# Minibinder variants against a death-on-curing family toxin

The target was the type II toxin-antitoxin system death-on-curing family toxin from Halocatena marina.

Target sequence: MVRIEYPTPEDIMDIHEVVVTSDTETDPGVKSPGDIEFAVDYISKGYYGKAPETIHEKTAHLMRLIAGGHPFVDGNKRTALNTVELFYRLNGYHFDYGSEVEDMLEDIARNAENVDIGRIVAYLTPTQRRTHDDARRTPANDFHHPR

Starting binder sequence: SRREELKEIIKLIDELYVVLENSENEEEVERKYEEILEKVKKISPEEAEEFKKFFNTFQAWKGR

Folding the sequences together gives this model.
């Protein structure tokens, strides 16, 4: 059984700070901290006992809940993109960044009620592949973070 | 930690994203890419190799 490592609400907040800092045209601010917590809880624990099962399903919902749910004043698409990248990389995937992901995030941000989760999952499943995880451990992995 | 390394790498990738979205100058994009690659190498050589693969694939697609 493969244990999925999730971004935390703090990770998402840190990522949003990066987005705001990288581009002076992006306004800071959190509109709904509760929506950030819900996004993490939904993809990990689900709602009424129903949770997205695969990492790709979880990712599609994470994109919807951040880019479409608009928990921040600004920068929601880029925050969603960078959060998804963290999520995949934490779990041994590389994130394949291309125009299709940008287009999906734009569509989500424009009209969250019409998000086709199935279409997003169909795109992600063949394109996001696990990197080979070398069994070699480095000091940075072992002693830099008490979990 | 791995989590903190990844967030720093994502920060660097976001800086490149901003240049890609806002620059019409291919030379500027190349300079920023090389700058960021060197920073990623200092954090994690393994992540630098993944970053190179991603960017080369993206550049080939964008180059028409």
């Amino acid at each position: 059984m493969v244990r999925i490592e999730y971004p935390t609400p703090e990770d998402i907040m840190d990522i949003h700070e990066v987005v705001v800092t990288s581009d002076t045209e992006t306004d800071p601010g959190v509109k709904s901290p509760g929506d950030i917590e819900f996004a993490v809880d939904y993809i990990s624990k689900g709602y009424y006992g129903k949770a997205p099962e695969t990492i790709h399903e979880k990712t599609a919902h994470l994109m919807r809940l951040i880019a479409g749910g608009h928990p921040f004043v600004d920068g929601n698409k880029r925050t969603a993109l960078n959060t998804v990248e963290l999520f995949y990389r934490l779990n041994g995937y590389h994130f394949d960044y291309g125009s299709e992901v940008e287009d999906m995030l734009e569509d989500i941000a424009r009209n969250a009620e019409n998000v086709d989760i199935g279409r997003i999952v169909a795109y992600l499943t063949p394109t996001q592949r696990r990197t080979h995880d070398d069994a070699r451990r480095t000091p940075a992995n072992d002693f830099h973070h008490p979990r | 930690s791995r989590r903190e390394e990844l967030k720093e790498i994502i920060k660097l990738i976001d800086e490149l994203y901003v240049v890609l979205e806002n620059s019409e100058n291919e030379e500027e994009v190349e300079r920023k890419y090389e700058e960021i690659l060197e920073k990623v190498k200092k954090i994690s050589p393994e992540e630098a190799e993944e970053f190179k693969k991603f960017f080369n694939t993206f550049q080939a697609w964008k180059g028409r």

All structures and changes in binding were computed, and none was checked by experiment.

## 1. Positions 2, 21 and 25

Mutating the binder from R to L at position 2, E to I at position 21 and N to D at position 25 left predicted binding essentially unchanged. In helix 1, R2 had only grazed target R89, and E21 had lain near the like-charged target E102. Neither replacement made a lasting contact, nor did loop position 25 in either form. The starting design remained the parent sequence.

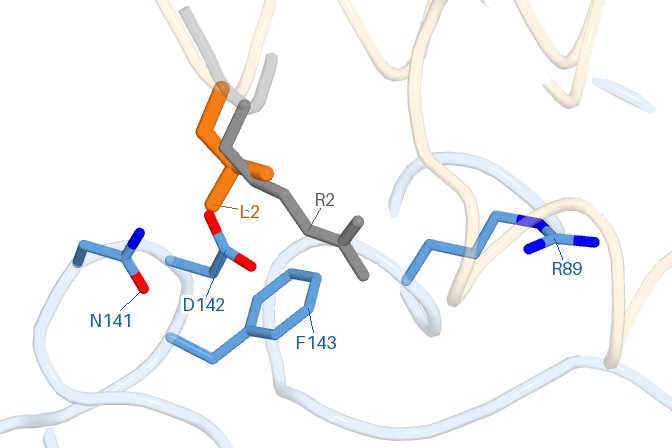
R to L at position 2 near target R89, with the old side chain gray, the new one orange and target residues blue. Dashes in these pictures mark polar contacts in a single prediction; the text goes by what most predictions agree on, which may be fewer bonds.

## 2. Positions 14 and 46

With D to W at position 14 and E to D at position 46, predicted binding was improved. D14, in helix 1, had touched target V18, hydrogen-bonded to S22 and N82, and formed a salt bridge with R78. W14 instead lay against V18, R78 and N82, probably burying more surface. Position 46, in helix 3, made no stable contact. Both mutations were kept.

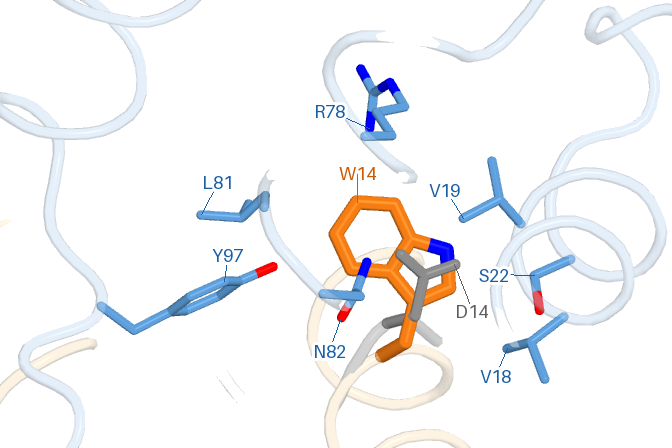
D to W at position 14, with target V18, S22, R78 and N82.

## 3. Positions 17, 53 and 58

The modelled interface improved with Y to L at position 17, K to R at position 53 and F to Q at position 58. Previously idle helix 3 positions now reached the target, R53 pairing with D96 and Q58 hydrogen-bonding to the Y97 backbone. These gains may have outweighed the loss of binder Y17's hydrogen bond to target E102 and most of its packing against Y97. All three mutations entered the parent sequence.

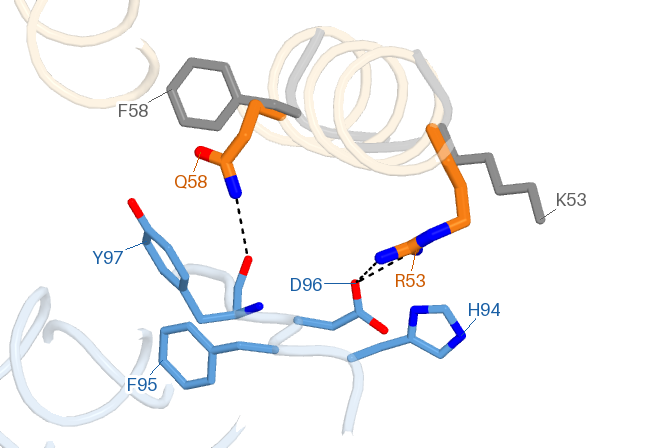
K to R at position 53 and F to Q at position 58, with target H94 to Y97.

## 4. Position 10

After mutation of I to H at position 10, computed binding went down sharply. I10, in helix 1, had rested against target N82, E85 and L86. Histidine hydrogen-bonded to N82 and E85, but the binder shifted and its L6 lost contact with target L86. A polar ring apparently fitted this site less well than a branched aliphatic chain. I10 was retained.

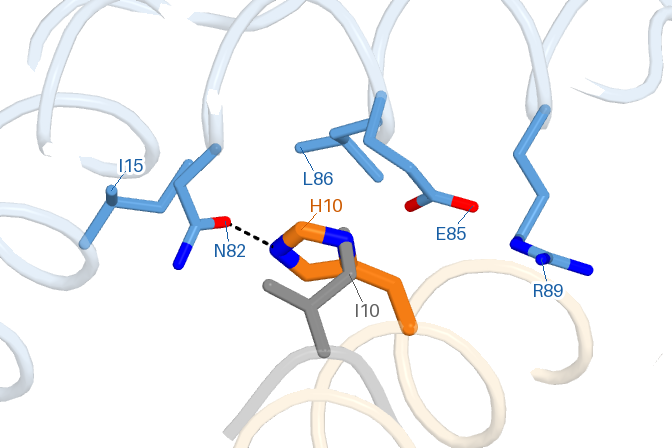
I to H at position 10, with target N82, E85 and L86.

## 5. Positions 3, 54 and 58

A variant carrying R to F at position 3, F to E at position 54 and Q to Y at position 58 was predicted to bind far more weakly and was discarded. It could not be placed reliably on the target, so its contacts were unknown. Phenylalanine could not have reproduced R3's salt bridges from helix 1 to target E5 and D11, although the other mutations may also have contributed.

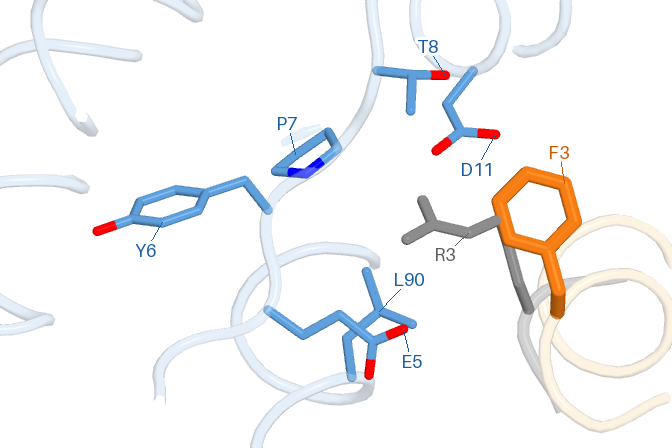
R to F at position 3, overlaid on the parent's pose, with target E5, Y6, D11 and L90.

## 6. Position 14

Reverting W to D at position 14 reduced predicted binding. Aspartate recovered its hydrogen bonds to target S22 and N82 and its salt bridge with R78. These were apparently worth less than the broad indole surface, perhaps because a carboxylate is costly to remove from water. This single mutation isolated the benefit of W14, which stayed.

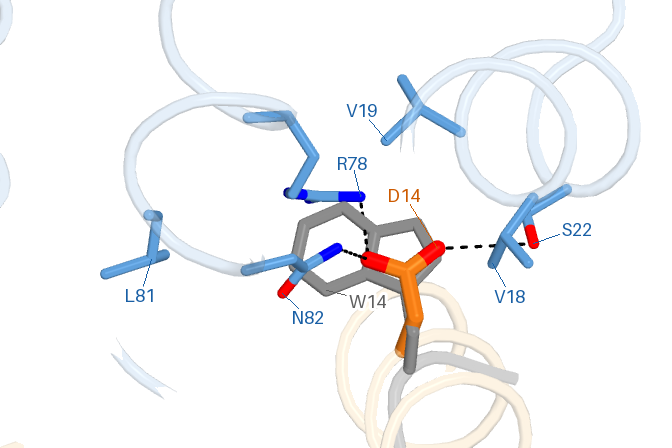
W to D at position 14, with target V18, S22, R78 and N82.

## 7. Positions 3, 10 and 58

Combining R to Y at position 3, I to N at position 10 and Q to F at position 58 greatly reduced predicted binding. No dependable binding mode emerged. The variant lacked R3's charge, I10's nonpolar bulk and the Q58 amide that had bonded to the target Y97 backbone, and these losses could not be separated. The parent sequence stood.

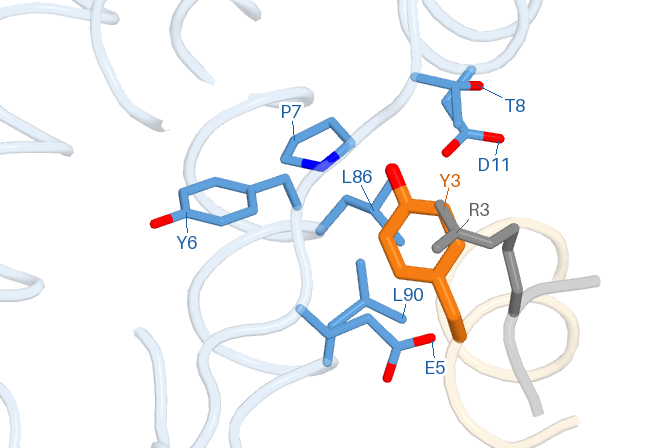
R to Y at position 3, overlaid on the parent's pose, with target E5, D11 and L90.

## 8. Positions 57, 59 and 61

Computed binding went up with T to I at position 57, Q to M at position 59 and W to S at position 61, all in helix 3. I57 gained packing against target D96, while position 59 stayed unengaged. S61 gave up most of W61's contact with target G98, S99 and E102, and binder R53 newly bonded to target H94. The helix may have settled better along this loop. All three mutations were carried forward.

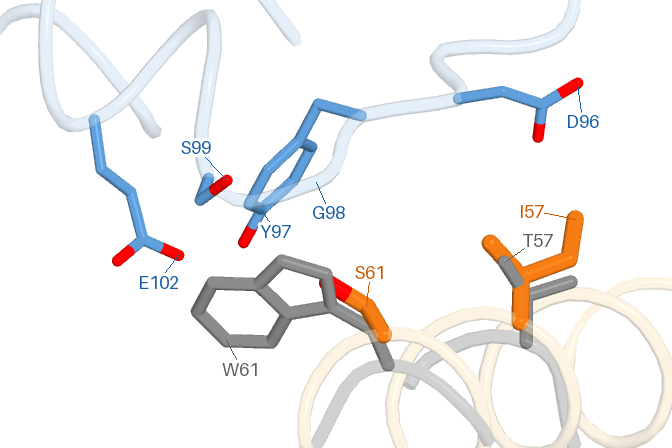
W to S at position 61 and T to I at position 57, with target D96 to S99 and E102.

## 9. Positions 17 and 62

With L to V at position 17 and K to V at position 62, the modelled interface deteriorated. V17, like L17, only brushed target Y97, and position 62 lost a marginal contact with target E102. These small differences explained little, although binder Q58 also stopped packing against Y97. Neither mutation was kept.

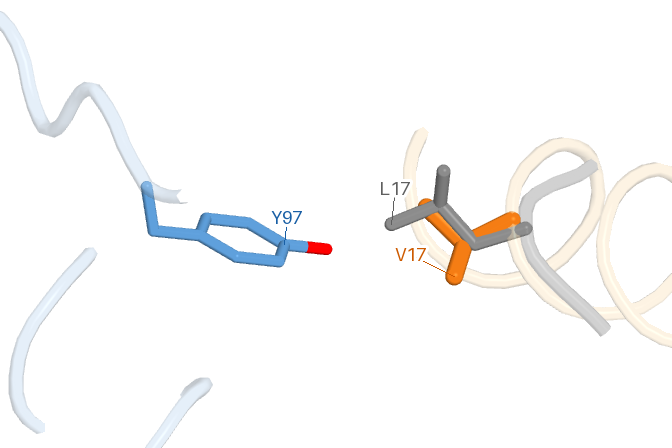
L to V at position 17, with target Y97.

## 10. Positions 11, 17 and 50

The variant with K to F at position 11, L to A at position 17 and E to D at position 50 was predicted to bind more weakly and was dropped. F11 reached target D14 and I15 as well as V18, A17 still grazed target Y97, and D50 held target H94 while avoiding D96. However, binder R3, L6 and W14 each lost some packing, suggesting that local gains unsettled helix 1.

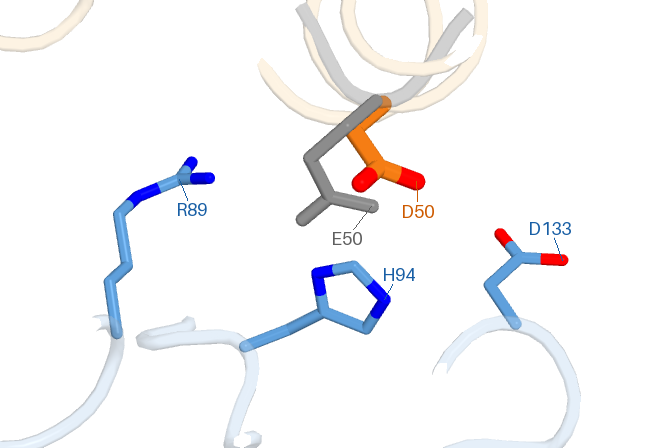
E to D at position 50, with target R89, H94 and D133.

## 11. Positions 53, 58 and 61

Mutating R to Y at position 53, Q to I at position 58 and S to Y at position 61 reduced predicted binding. Y53 lost arginine's bonds to target H94 and D96, and I58 touched target Y97 without bonding to its backbone. Closer packing of Y61 against target G98 and S99 apparently did not compensate. The variant was set aside.

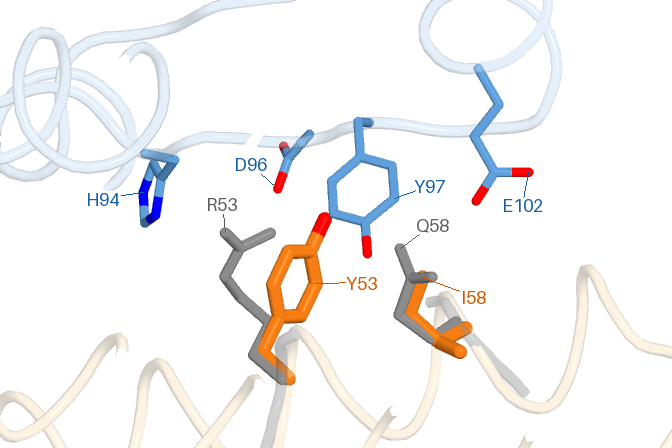
R to Y at position 53 and Q to I at position 58, with target H94, D96 and Y97.

## 12. Position 54

With F to K at position 54, the binder was predicted to bind more tightly. F54, in helix 3, had leaned on target Y97. Lysine instead formed a salt bridge with target E85 and a hydrogen bond to the F95 backbone, probably satisfying polar groups that a phenyl ring could not. Elsewhere, binder R3 paired with target E5 and binder W14 reached target L81. K54 joined the parent sequence.

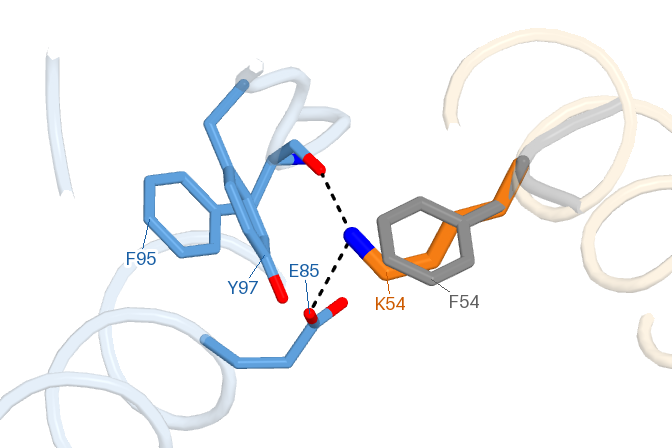
F to K at position 54, with target E85, F95 and Y97.

## 13. Position 7

Computed binding went down after mutation of K to N at position 7. From helix 1, K7 had formed salt bridges with target D11 and D14 and lain against L86. Asparagine offered only hydrogen bonding to D11, suggesting that both charge and reach mattered. K7 was retained.

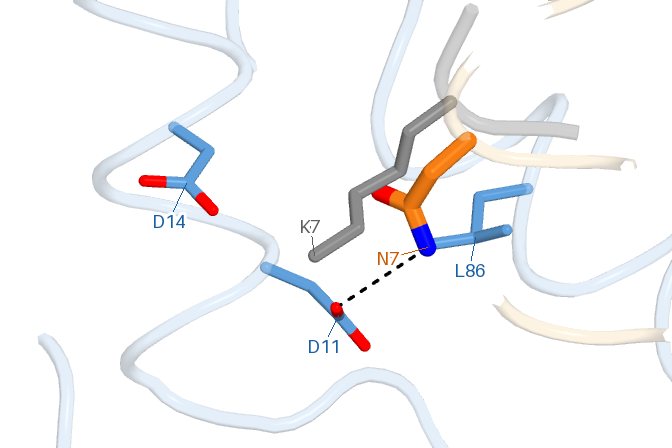
K to N at position 7, with target D11, D14 and L86.

## 14. Positions 14, 54 and 61

With W to T at position 14, K to M at position 54 and S to Q at position 61, the modelled interface deteriorated markedly. T14 hydrogen-bonded to target N82 but no longer covered R78 or L81. Uncharged M54 lost the bonds to target E85 and F95, while Q61 touched target G98. Losing two individually favorable residues probably explained the large decline. The variant was discarded.

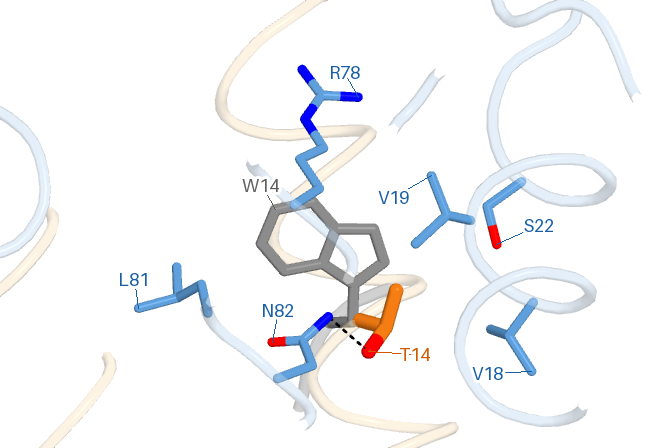
W to T at position 14, with target V18, V19, R78, L81 and N82.

## 15. Position 17

Changing L to Q at position 17 reduced predicted binding, so L17 stayed. Both residues only skimmed the target, but binder W14, I57 and Q58 lost interactions with target L81, D96 and the Y97 backbone, respectively. Leucine may therefore have acted indirectly by supporting nearby side chains.

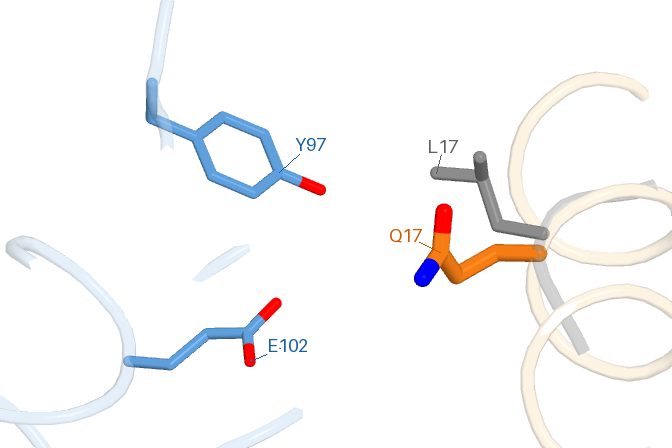
L to Q at position 17, with target Y97 and E102.

## 16. Positions 6 and 7

A variant with L to M at position 6 and K to L at position 7 was predicted to bind more weakly and was not kept. M6 preserved contact with target L86, R89 and L90. L7 packed against target I15 and L86 but could not pair with D11 and D14, making the lost charge the likelier cause, as in variant 13.

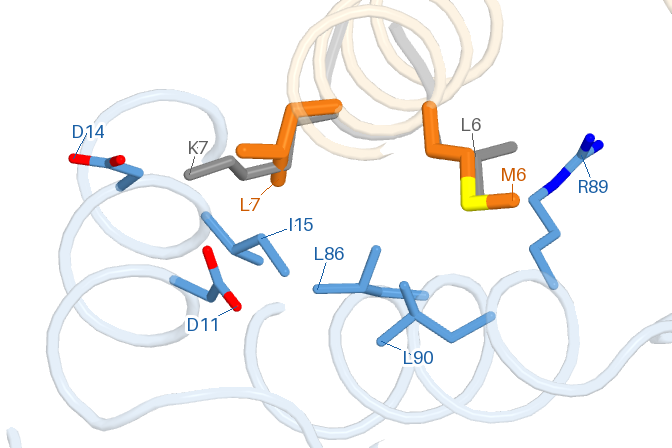
K to L at position 7 and L to M at position 6, with target D11, D14, L86 and L90.

## 17. Positions 6, 10 and 14

After L to M at position 6, I to Q at position 10 and W to Q at position 14, computed binding went down steeply. The binder shifted, M6 missed target L86, and Q14 lacked tryptophan's contact with target R78 and L81. Q10 hydrogen-bonded to target R89 and the N82 backbone, but polar bonds again seemed a poor substitute for nonpolar packing here. The parent sequence was retained.

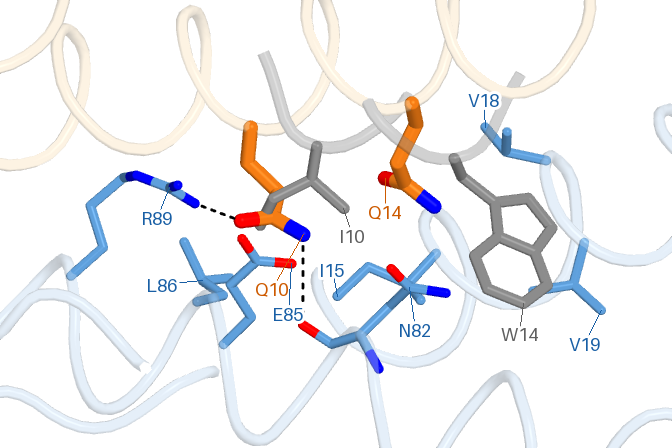
W to Q at position 14 and I to Q at position 10, with target V18, N82, L86 and R89.

## 18. Positions 7, 50 and 61

With K to Q at position 7, E to Q at position 50 and S to V at position 61, predicted binding was reduced. Q7 hydrogen-bonded to target D11 in place of lysine's salt bridges. Q50 moved its hydrogen bond from target H94 to R89, and V61 touched target G98. The result was consistent with a need for charge at position 7, without isolating it. None of these mutations was kept.

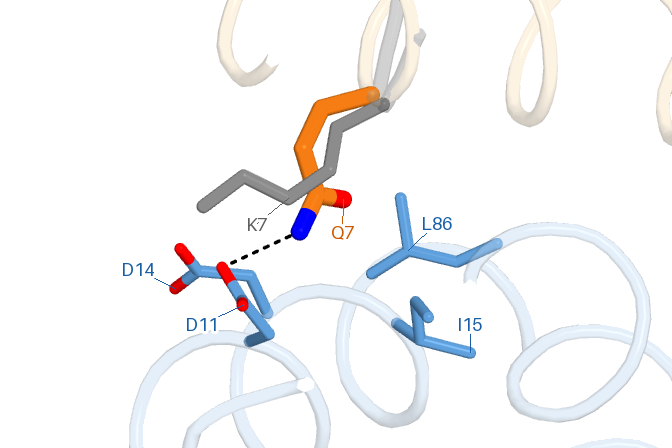
K to Q at position 7, with target D11, D14, I15 and L86.

## Final design and preferences of the target

Variant 12 was the best overall. Its interface was modelled with confidence, and it was predicted to bind far more tightly than the starting design.

Final binder sequence: SRREELKEIIKLIWELLVVLENSENEEEVERKYEEILEKVKKISPDEAEEFKRKFNIQMASKGR

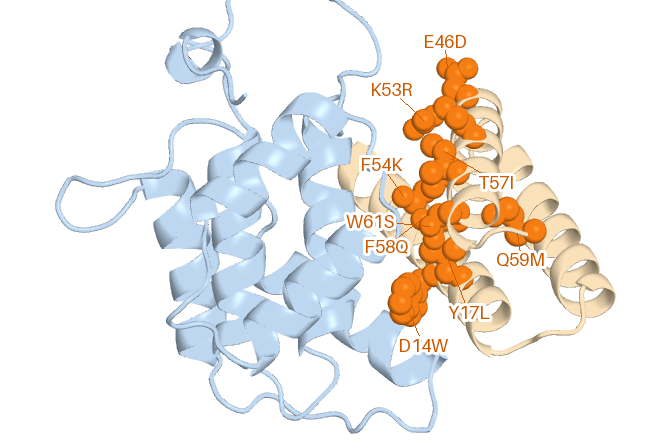
The final complex, with the target pale blue, the binder pale orange and side chains that differ from the start as orange spheres.

On binder helix 1, the predictions favored a nonpolar center, with aliphatic I10 against target N82, E85 and L86, and a large aromatic W14 over target V18, R78, L81 and N82. Beside it, they favored a long, positive side chain at position 7 for target D11 and D14. Binder R3 served the same acidic patch and L6 extended the packing, although neither was mutated alone. Leucine was preferred at position 17 despite little direct contact.

On helix 3, the predictions favored long polar side chains facing target E85 and the loop from H94 to Y97. The evidence was clearest for K54, while R53, Q58 and the adjacent nonpolar I57 were supported only in combinations. The changes to avoid were polar residues at positions 10 and 14, loss of charge at position 7, and hydrophobic replacements for the helix 3 residues that bonded to the target's acids and backbone.